Side-chain replacements in an antibody Fv modelled against a bacterial hydrolase

The site on this bacterial hydrolase posed a mixed chemical problem. Exposed nonpolar residues lay beside a glycine–serine turn and charges of both signs, so a binder had to cover hydrophobic surface without stranding polar groups. All structures and binding outcomes described here were computed, and none was measured.

Target sequence: MALPLAPRPTVIYVDVDDTLVRSFGSKRIPMFPMVERVRELHERGAELYCWSTGGAAYARQTATELGLADCFVAFLPKPHLLLDDVAVKDWRMREVHPSEAPSRDVEELLRRPG

Starting Fv: VH: EVQLEESGPELVKPGASVKISCKASGYNFTDYLYNWLRQKPGQGLEWIGWVFYPYTEINEKFKDKATLTADTSSSIVYMHLSSLTSDDNAVYFCTRYSGDPKGHYWGEGTLLTVSS VL: DILMTQTPLSLPVSLGDQASISCRSSQSLLSDNGNNYLEWYLQKPGQSPTLLIYKASNRYSGVPDRFSGSGSGTDFTLKISRVEAEDLGVYYCFQALDTPFTFGAGTKLEVK

Co-folded model of the target and the binder:
Amino acid sequence: MALPLAPRPTVIYVDVDDTLVRSFGSKRIPMFPMVERVRELHERGAELYCWSTGGAAYARQTATELGLADCFVAFLPKPHLLLDDVAVKDWRMREVHPSEAPSRDVEELLRRPG
Amino acid sequence: EVQLEESGPELVKPGASVKISCKASGYNFTDYLYNWLRQKPGQGLEWIGWVFYPYTEINEKFKDKATLTADTSSSIVYMHLSSLTSDDNAVYFCTRYSGDPKGHYWGEGTLLTVSS
Amino acid sequence: DILMTQTPLSLPVSLGDQASISCRSSQSLLSDNGNNYLEWYLQKPGQSPTLLIYKASNRYSGVPDRFSGSGSGTDFTLKISRVEAEDLGVYYCFQALDTPFTFGAGTKLEVK
Repeated sequence: MALPLAPRPTVIYVDVDDTLVRSFGSKRIPMFPMVERVRELHERGAELYCWSTGGAAYARQTATELGLADCFVAFLPKPHLLLDDVAVKDWRMREVHPSEAPSRDVEELLRRPG
Repeated sequence: EVQLEESGPELVKPGASVKISCKASGYNFTDYLYNWLRQKPGQGLEWIGWVFYPYTEINEKFKDKATLTADTSSSIVYMHLSSLTSDDNAVYFCTRYSGDPKGHYWGEGTLLTVSS
Repeated sequence: DILMTQTPLSLPVSLGDQASISCRSSQSLLSDNGNNYLEWYLQKPGQSPTLLIYKASNRYSGVPDRFSGSGSGTDFTLKISRVEAEDLGVYYCFQALDTPFTFGAGTKLEVK
């Protein structure tokens, strides 16, 4: 019996500062609506990656402090250089601001481009 | 468009108190951090404190002078200044921080004059 | 408290010249998240300060590309590649790493 070809999960990258925590200098205050939305997206089957200009260890530590570490497949630094033949602005990728993401319909956030 | 509308100029007598307001129009008030700063005539800028509802922090220098509050239903941040003297003469600014490249706003300033 | 030292305090220029303003902090402004919490503001007479540069090197929306910020840790520089009349005023650096947040004393950019 051949297995059906499963649709790939929606892949979502989540930033740390001013996304999961309000970062104002040394202050890092949890943004609980976004923390809850990330947990919900994980429960709904999204493939989540956490990234930061502060690097992978910083991203992992912050996600751990928030109780979200198990929601993420991996923790990544944000790149200083991207070697790609397509500019990021031309990628088939949606960008949703963290002030909007908690109020949007979760099914809309899970919708794949295209 | 987001705007920060500060209350109008205040002329008060020494020893009085005043409550300066900063009304944030537009988006979700509690998602943003608001600063209060002052600038005395001919001088530089000083940070007084911040509000990120329900959290606040006050510069130790102003702990007995200023109290910061917020009314989330009306989207207003308040600063209460007490025991006013001419040393408090300044323009008082509120600002909004959001981490957004377009999300940093300043109010027009509230001129406070404490007359002898 | 983090002390912010600006030099020079007065910077006379001819229009069209390059201008460079230095800001030094008494402690590193580099956070664990990889950002330097240093901002540059311009205040024209009778106006609120306007944000030029945030996180040491990022131009705020609408700021002309003749403005550039650089530096990390304790030493920061604002450069204006060709000074225009609209650039005249007082420039402030500001640290937003630790409370109390603090400003430099200002640099007055003026025509010589």

Binder residues carry the prefix H: (heavy chain) or L: (light chain), and target residues carry none. Numbering is sequential along each chain. Each mutant was built on, and compared with, the baseline, meaning the best design up to that point.

1. L:p.Asn33Arg replaced a CDR-L1 residue that hydrogen-bonded to Asp17 and Gly54 and rested against Tyr58. Computed binding was about unchanged, and the starting design remained the baseline. The pose shifted, with arginine keeping only Tyr58 while CDR-H2 reached Pro30 and Phe32. The asparagine's hydrogen bonds therefore seemed dispensable.

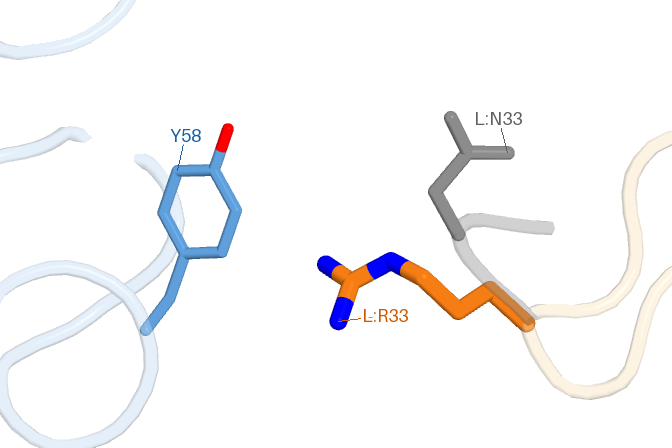
L:p.Asn33Arg near Tyr58, with the old binder overlaid on the new pose (old side chain gray, new orange, target blue). Each close-up shows one of several predicted models, with close polar atoms joined by dashes; the description keeps to bonds found in a majority of the models.

2. H:p.Tyr97Val removed a CDR-H3 ring that lay against Arg22 and Phe24 and hydrogen-bonded to Asp18 and the Ser23 backbone. The mutant ranked worse and was discarded. It could not be placed reliably on the target; short, branched valine perhaps filled the ring's space poorly.

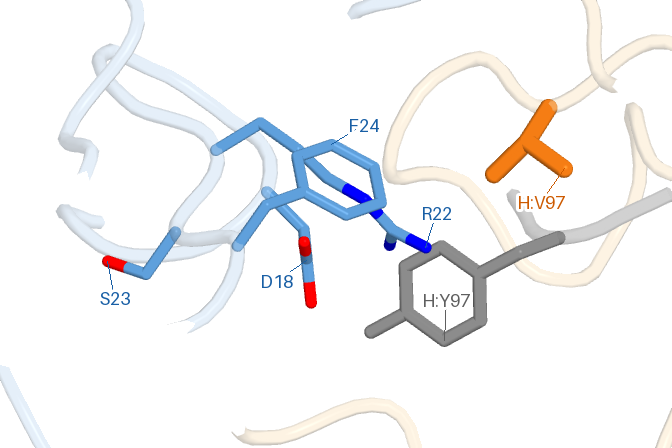
H:p.Tyr97Val with Asp18, Arg22, Ser23 and Phe24.

3. H:p.Asp31Met, H:p.Asp100Lys and L:p.Asn33Lys came together. H:Asp31 had bonded through its backbone to Arg22, H:Asp100 had grazed His97, and L:Asn33 had met Asp17, Gly54 and Tyr58. The mutant was predicted to bind far better and became the baseline. H:Met31 kept the backbone bond and nestled against Met31, Pro33, Pro98 and Ser99. H:Lys100 formed a salt bridge with Asp18, whereas L:Lys33 had no stable partner. Nonpolar coverage and charge pairing were both plausible causes, though neither was isolated.

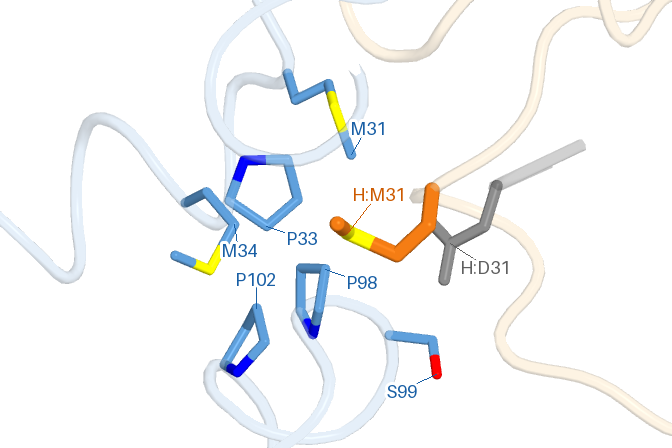
H:p.Asp31Met with Met31, Pro33, Met34, Pro98, Ser99 and Pro102.

4. H:p.Tyr32Phe, H:p.Tyr55Asn and L:p.Thr99Pro altered residues that had, respectively, leaned on Arg22, covered Ile29 and Pro30, and brushed Lys27. Computed binding fell steeply, so the baseline stood. No dependable pose emerged. Small, polar asparagine may have left the hydrophobic patch uncovered, or proline may have distorted CDR-L3.

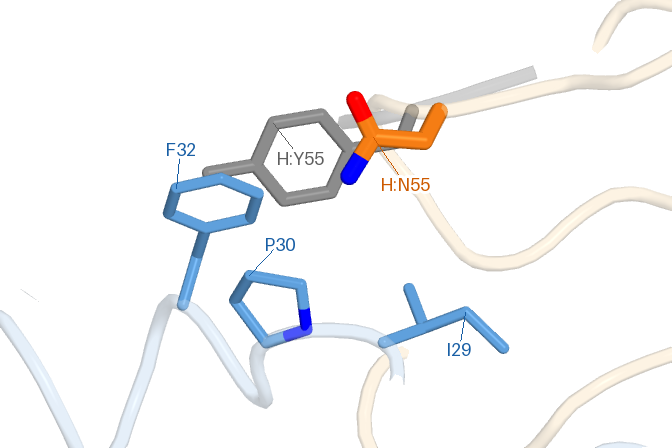
H:p.Tyr55Asn with Ile29, Pro30 and Phe32.

5. H:p.Ser98Asp was combined with L:p.Leu97Tyr and L:p.Phe101Tyr. The serine had lightly touched Arg22 and Ser23, the leucine backbone had bonded to Ser26, and the phenylalanine had contacted Phe24 and Lys27. This set was predicted to be advantageous and was carried forward. L:Tyr97 lay against Ser26 and added a backbone-to-backbone hydrogen bond, while H:Asp98 only skimmed Arg22 and L:Tyr101 only skimmed Phe24. A closer fit to the turn, or an acid near Arg22, could have contributed.

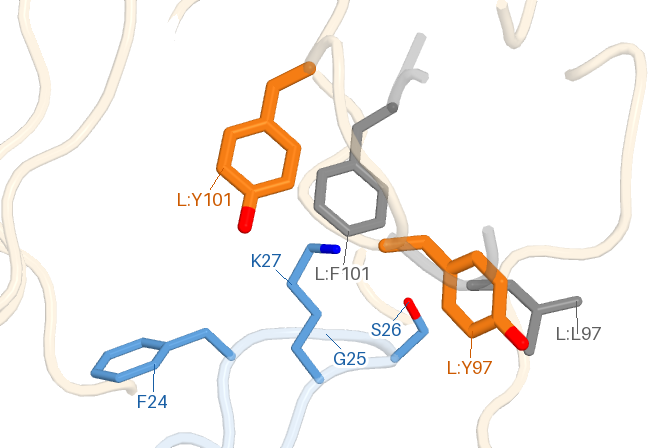
L:p.Leu97Tyr and L:p.Phe101Tyr with Phe24, Gly25, Ser26 and Lys27.

6. L:p.Asp32Ser removed a CDR-L1 charge that had no persistent target contact. It was predicted to be harmless but no improvement, and was not retained. Serine also found no partner, consistent with a position outside the interface.

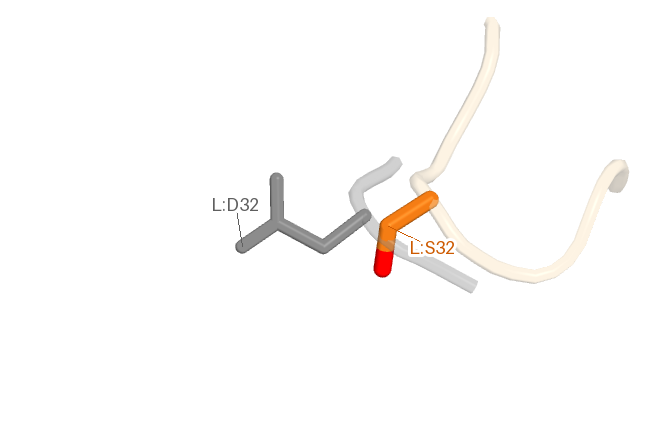
L:p.Asp32Ser, with no target residue close enough to draw.

7. H:p.Tyr27Phe, H:p.Tyr32Arg and L:p.Thr99Ser changed residues lying against Glu100, just touching Arg22, and against Lys27, respectively. The mutant ranked far worse and was set aside. H:Phe27 and L:Ser99 lost hold of the target, and H:Arg32 put a positive charge beside Arg22. Repulsion was a likely contributor, although the lost contacts may also have mattered.

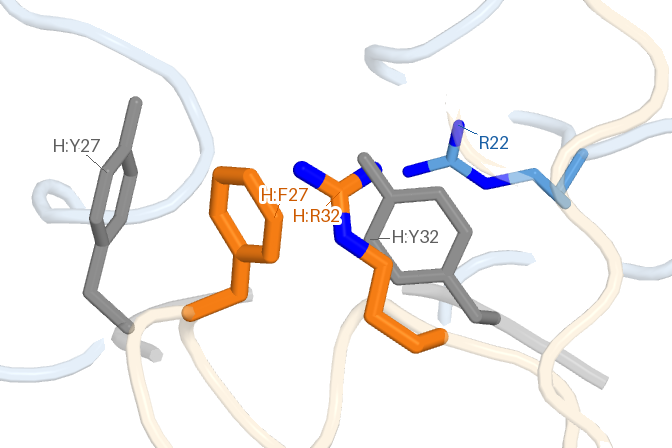
H:p.Tyr27Phe and H:p.Tyr32Arg with Arg22, the old binder overlaid on the new pose.

8. H:p.Tyr97Phe deleted the hydroxyl from a ring that by then made only glancing contact with Phe24. The replacement was predicted to be tolerated, leaving the baseline in place. Phenylalanine touched Phe24 just as lightly. Taken with the earlier valine, this suggested that the ring mattered more than its hydroxyl, although the backgrounds differed.

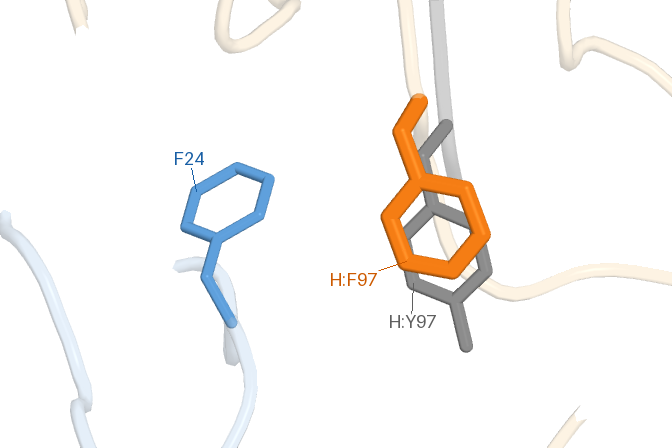
H:p.Tyr97Phe with Phe24.

9. H:p.Asn28Gln, H:p.Tyr32Trp and L:p.Tyr37Thr replaced a hydrogen-bond partner of Ser99, a marginal neighbour of Arg22 and a ring resting on Gly25. The combination was predicted to be severely damaging and was dropped. Glutamine touched Ser99 without the hydrogen bond, tryptophan pressed on Arg22, and threonine still reached Gly25. H:Thr30 lost Pro33 and H:Met31 exchanged partners, hinting that added bulk disturbed CDR-H1, but the contacts did not clearly explain so large a loss.

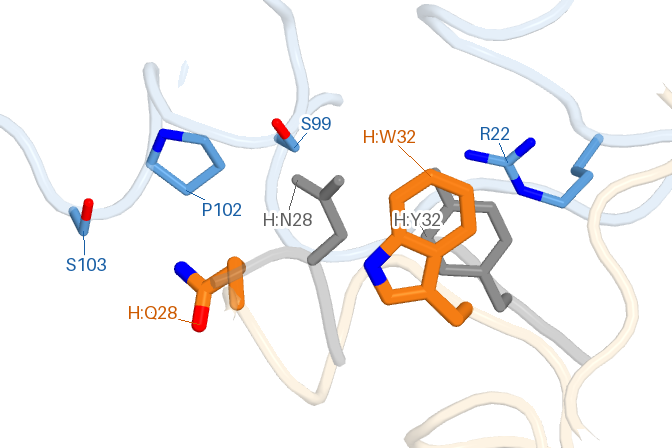
H:p.Asn28Gln and H:p.Tyr32Trp with Arg22, Ser99, Pro102 and Ser103, the old binder overlaid on the new pose.

10. H:p.Tyr27Arg, H:p.Phe52Tyr and L:p.Leu97Tyr's successor, L:p.Tyr97Asp, were introduced together. H:Tyr27 had touched Glu100, H:Phe52 had sat among Arg22, Phe24, Ile29 and Met31, and L:Tyr97 had held Ser26. The mutant was predicted to bind far worse and was not kept. Its placement was too uncertain to assign contacts. A hydroxyl in the largely nonpolar surroundings of H:Phe52 was one possible cost, and the loss of two tyrosine rings another.

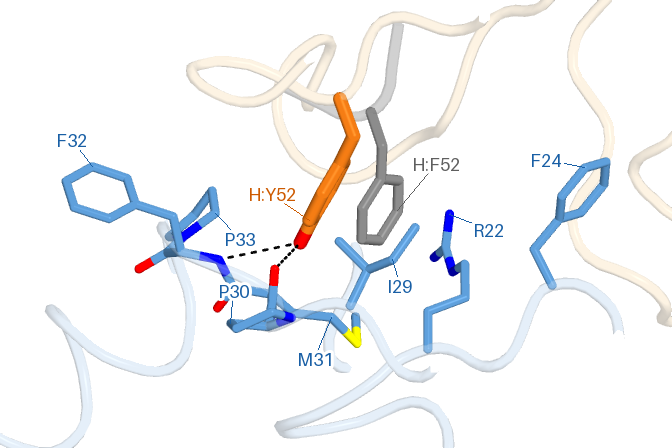
H:p.Phe52Tyr with Arg22, Phe24, Ile29, Pro30, Met31, Phe32 and Pro33.

11. H:p.Leu33Phe, H:p.Tyr55Trp and H:p.Lys100Ile affected the leucine on Phe24, the tyrosine over Ile29, Pro30 and Phe32, and the lysine paired with Asp18. Computed binding went down, and the baseline was unchanged. H:Phe33 spread onto Arg22, Ser23 and Ile29, and H:Trp55 bonded to the Pro30 backbone, but H:Ile100 made no lasting contact and H:Phe52 lost Phe24. The larger rings apparently did not offset the missing salt bridge, or themselves crowded the site.

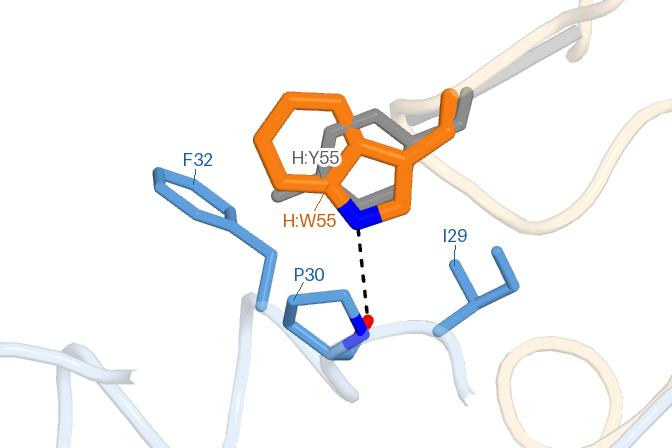
H:p.Tyr55Trp with Ile29, Pro30 and Phe32.

12. L:p.Ala96Asn enlarged a CDR-L3 residue in faint contact with Phe24 and Gly25. It was predicted to be helpful and entered the baseline. Asparagine touched the same residues just as faintly, so the contacts left the gain unexplained.

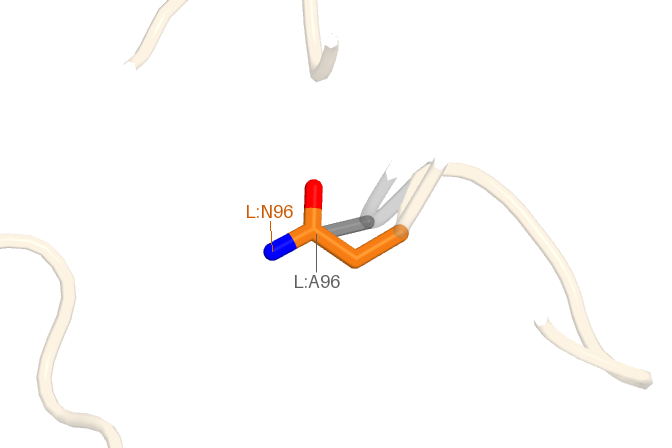
L:p.Ala96Asn, with no target residue close enough to draw.

13. H:p.Tyr27Gln, H:p.Phe52Pro and H:p.Asp98Gln replaced a tyrosine grazing Ser99, the ring amid Arg22, Phe24, Ile29 and Met31, and an aspartate whose backbone bonded to Arg22. The mutant ranked far worse and was abandoned. No trustworthy pose was obtained. Proline probably removed central packing and constrained CDR-H2, though losing the acid or the tyrosine could also have hurt.

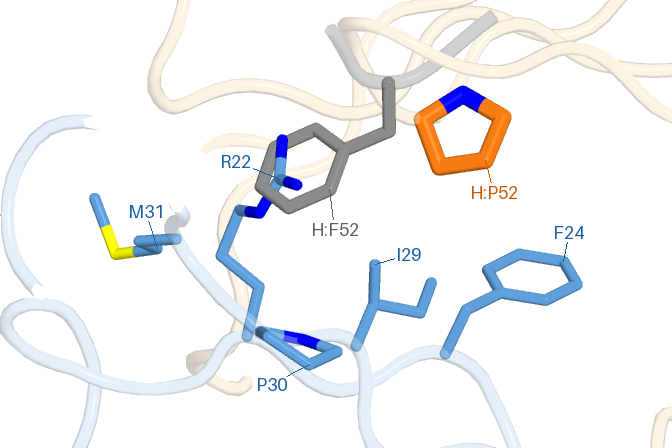
H:p.Phe52Pro with Arg22, Phe24, Ile29, Pro30 and Met31.

14. H:p.Asn28Gly removed a side chain that lay against Ser99. Computed binding went up, and this mutant became the baseline. Glycine scarcely reached Ser99, and H:Lys100 now sat near the like-charged Arg22. Neither observation explained the improvement; extra backbone freedom may have let CDR-H1 settle.

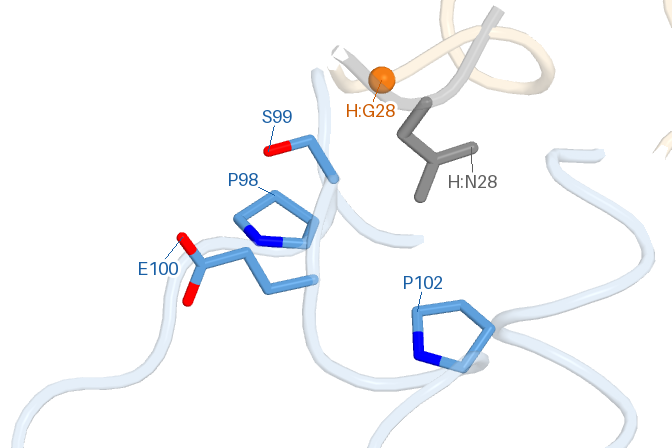
H:p.Asn28Gly with Pro98, Ser99, Glu100 and Pro102.

15. H:p.Tyr32Phe, H:p.Tyr97His and L:p.Ser31Asp changed a residue skirting Arg22, one resting on Phe24, and one without a steady partner. The mutant ranked about level with the baseline, which was retained. H:Phe32 still skirted Arg22, neither H:His97 nor L:Asp31 engaged the target, and a salt bridge between H:Asp98 and Arg22 disappeared. That bridge and the ring's contact with Phe24 thus seemed nonessential, and H:p.Tyr32Phe looked an unlikely sole cause of the decline in mutant 4.

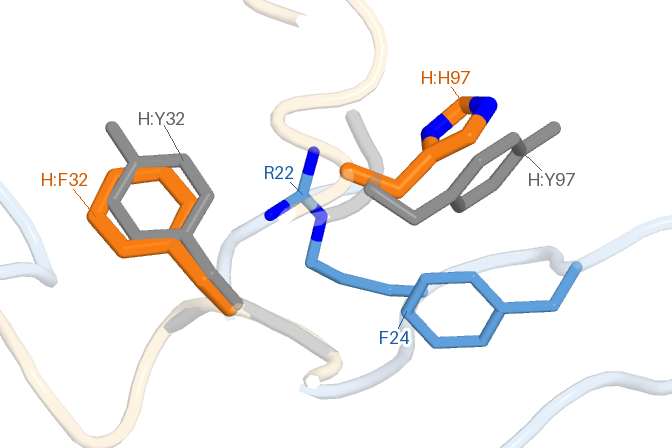
H:p.Tyr97His and H:p.Tyr32Phe with Arg22 and Phe24.

The best design was mutant 14, which had a confidently modelled interface and was predicted to bind far better than the start. It carried H:p.Asn28Gly, H:p.Asp31Met, H:p.Ser98Asp, H:p.Asp100Lys, L:p.Asn33Lys, L:p.Ala96Asn, L:p.Leu97Tyr and L:p.Phe101Tyr.

Final sequence: VH: EVQLEESGPELVKPGASVKISCKASGYGFTMYLYNWLRQKPGQGLEWIGWVFYPYTEINEKFKDKATLTADTSSSIVYMHLSSLTSDDNAVYFCTRYDGKPKGHYWGEGTLLTVSS VL: DILMTQTPLSLPVSLGDQASISCRSSQSLLSDKGNNYLEWYLQKPGQSPTLLIYKASNRYSGVPDRFSGSGSGTDFTLKISRVEAEDLGVYYCFQNYDTPYTFGAGTKLEVK

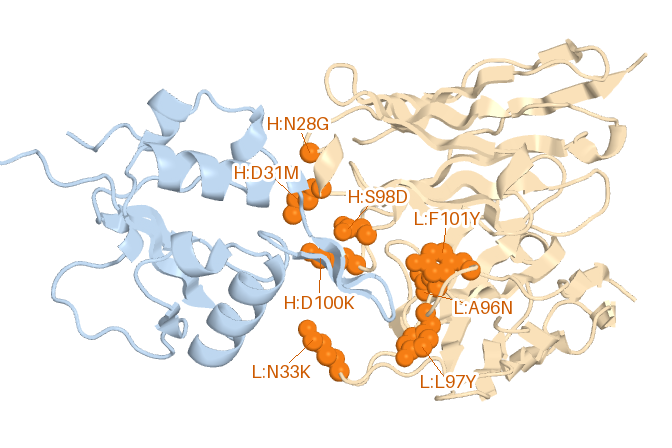
The final complex, with the target pale blue, the binder pale orange and side chains differing from the start as orange spheres.

Overall, the predictions favoured nonpolar cover for the stretch from Phe24 to Pro33: H:Leu33 on Phe24, aromatic H:Trp50, H:Phe52 and H:Tyr55 around Ile29, and flexible H:Met31 reaching Met31 and His97. They favoured complementary charges around that core, with H:Lys100 at Asp18, H:Asp98 near Arg22 and H:Glu57 at Lys27. The Gly25–Ser26 turn was held by L:Tyr37, the ring and backbone of L:Tyr97, and a hydrogen bond from L:Asp98. Single replacements supported glycine at H:28, asparagine at L:96 and a ring rather than valine at H:97. The predictions disfavoured combinations that put arginine or tryptophan at H:32, replaced H:Tyr27, H:Phe52 or H:Tyr55, or removed the lysine facing Asp18, although none of these changes was tested alone.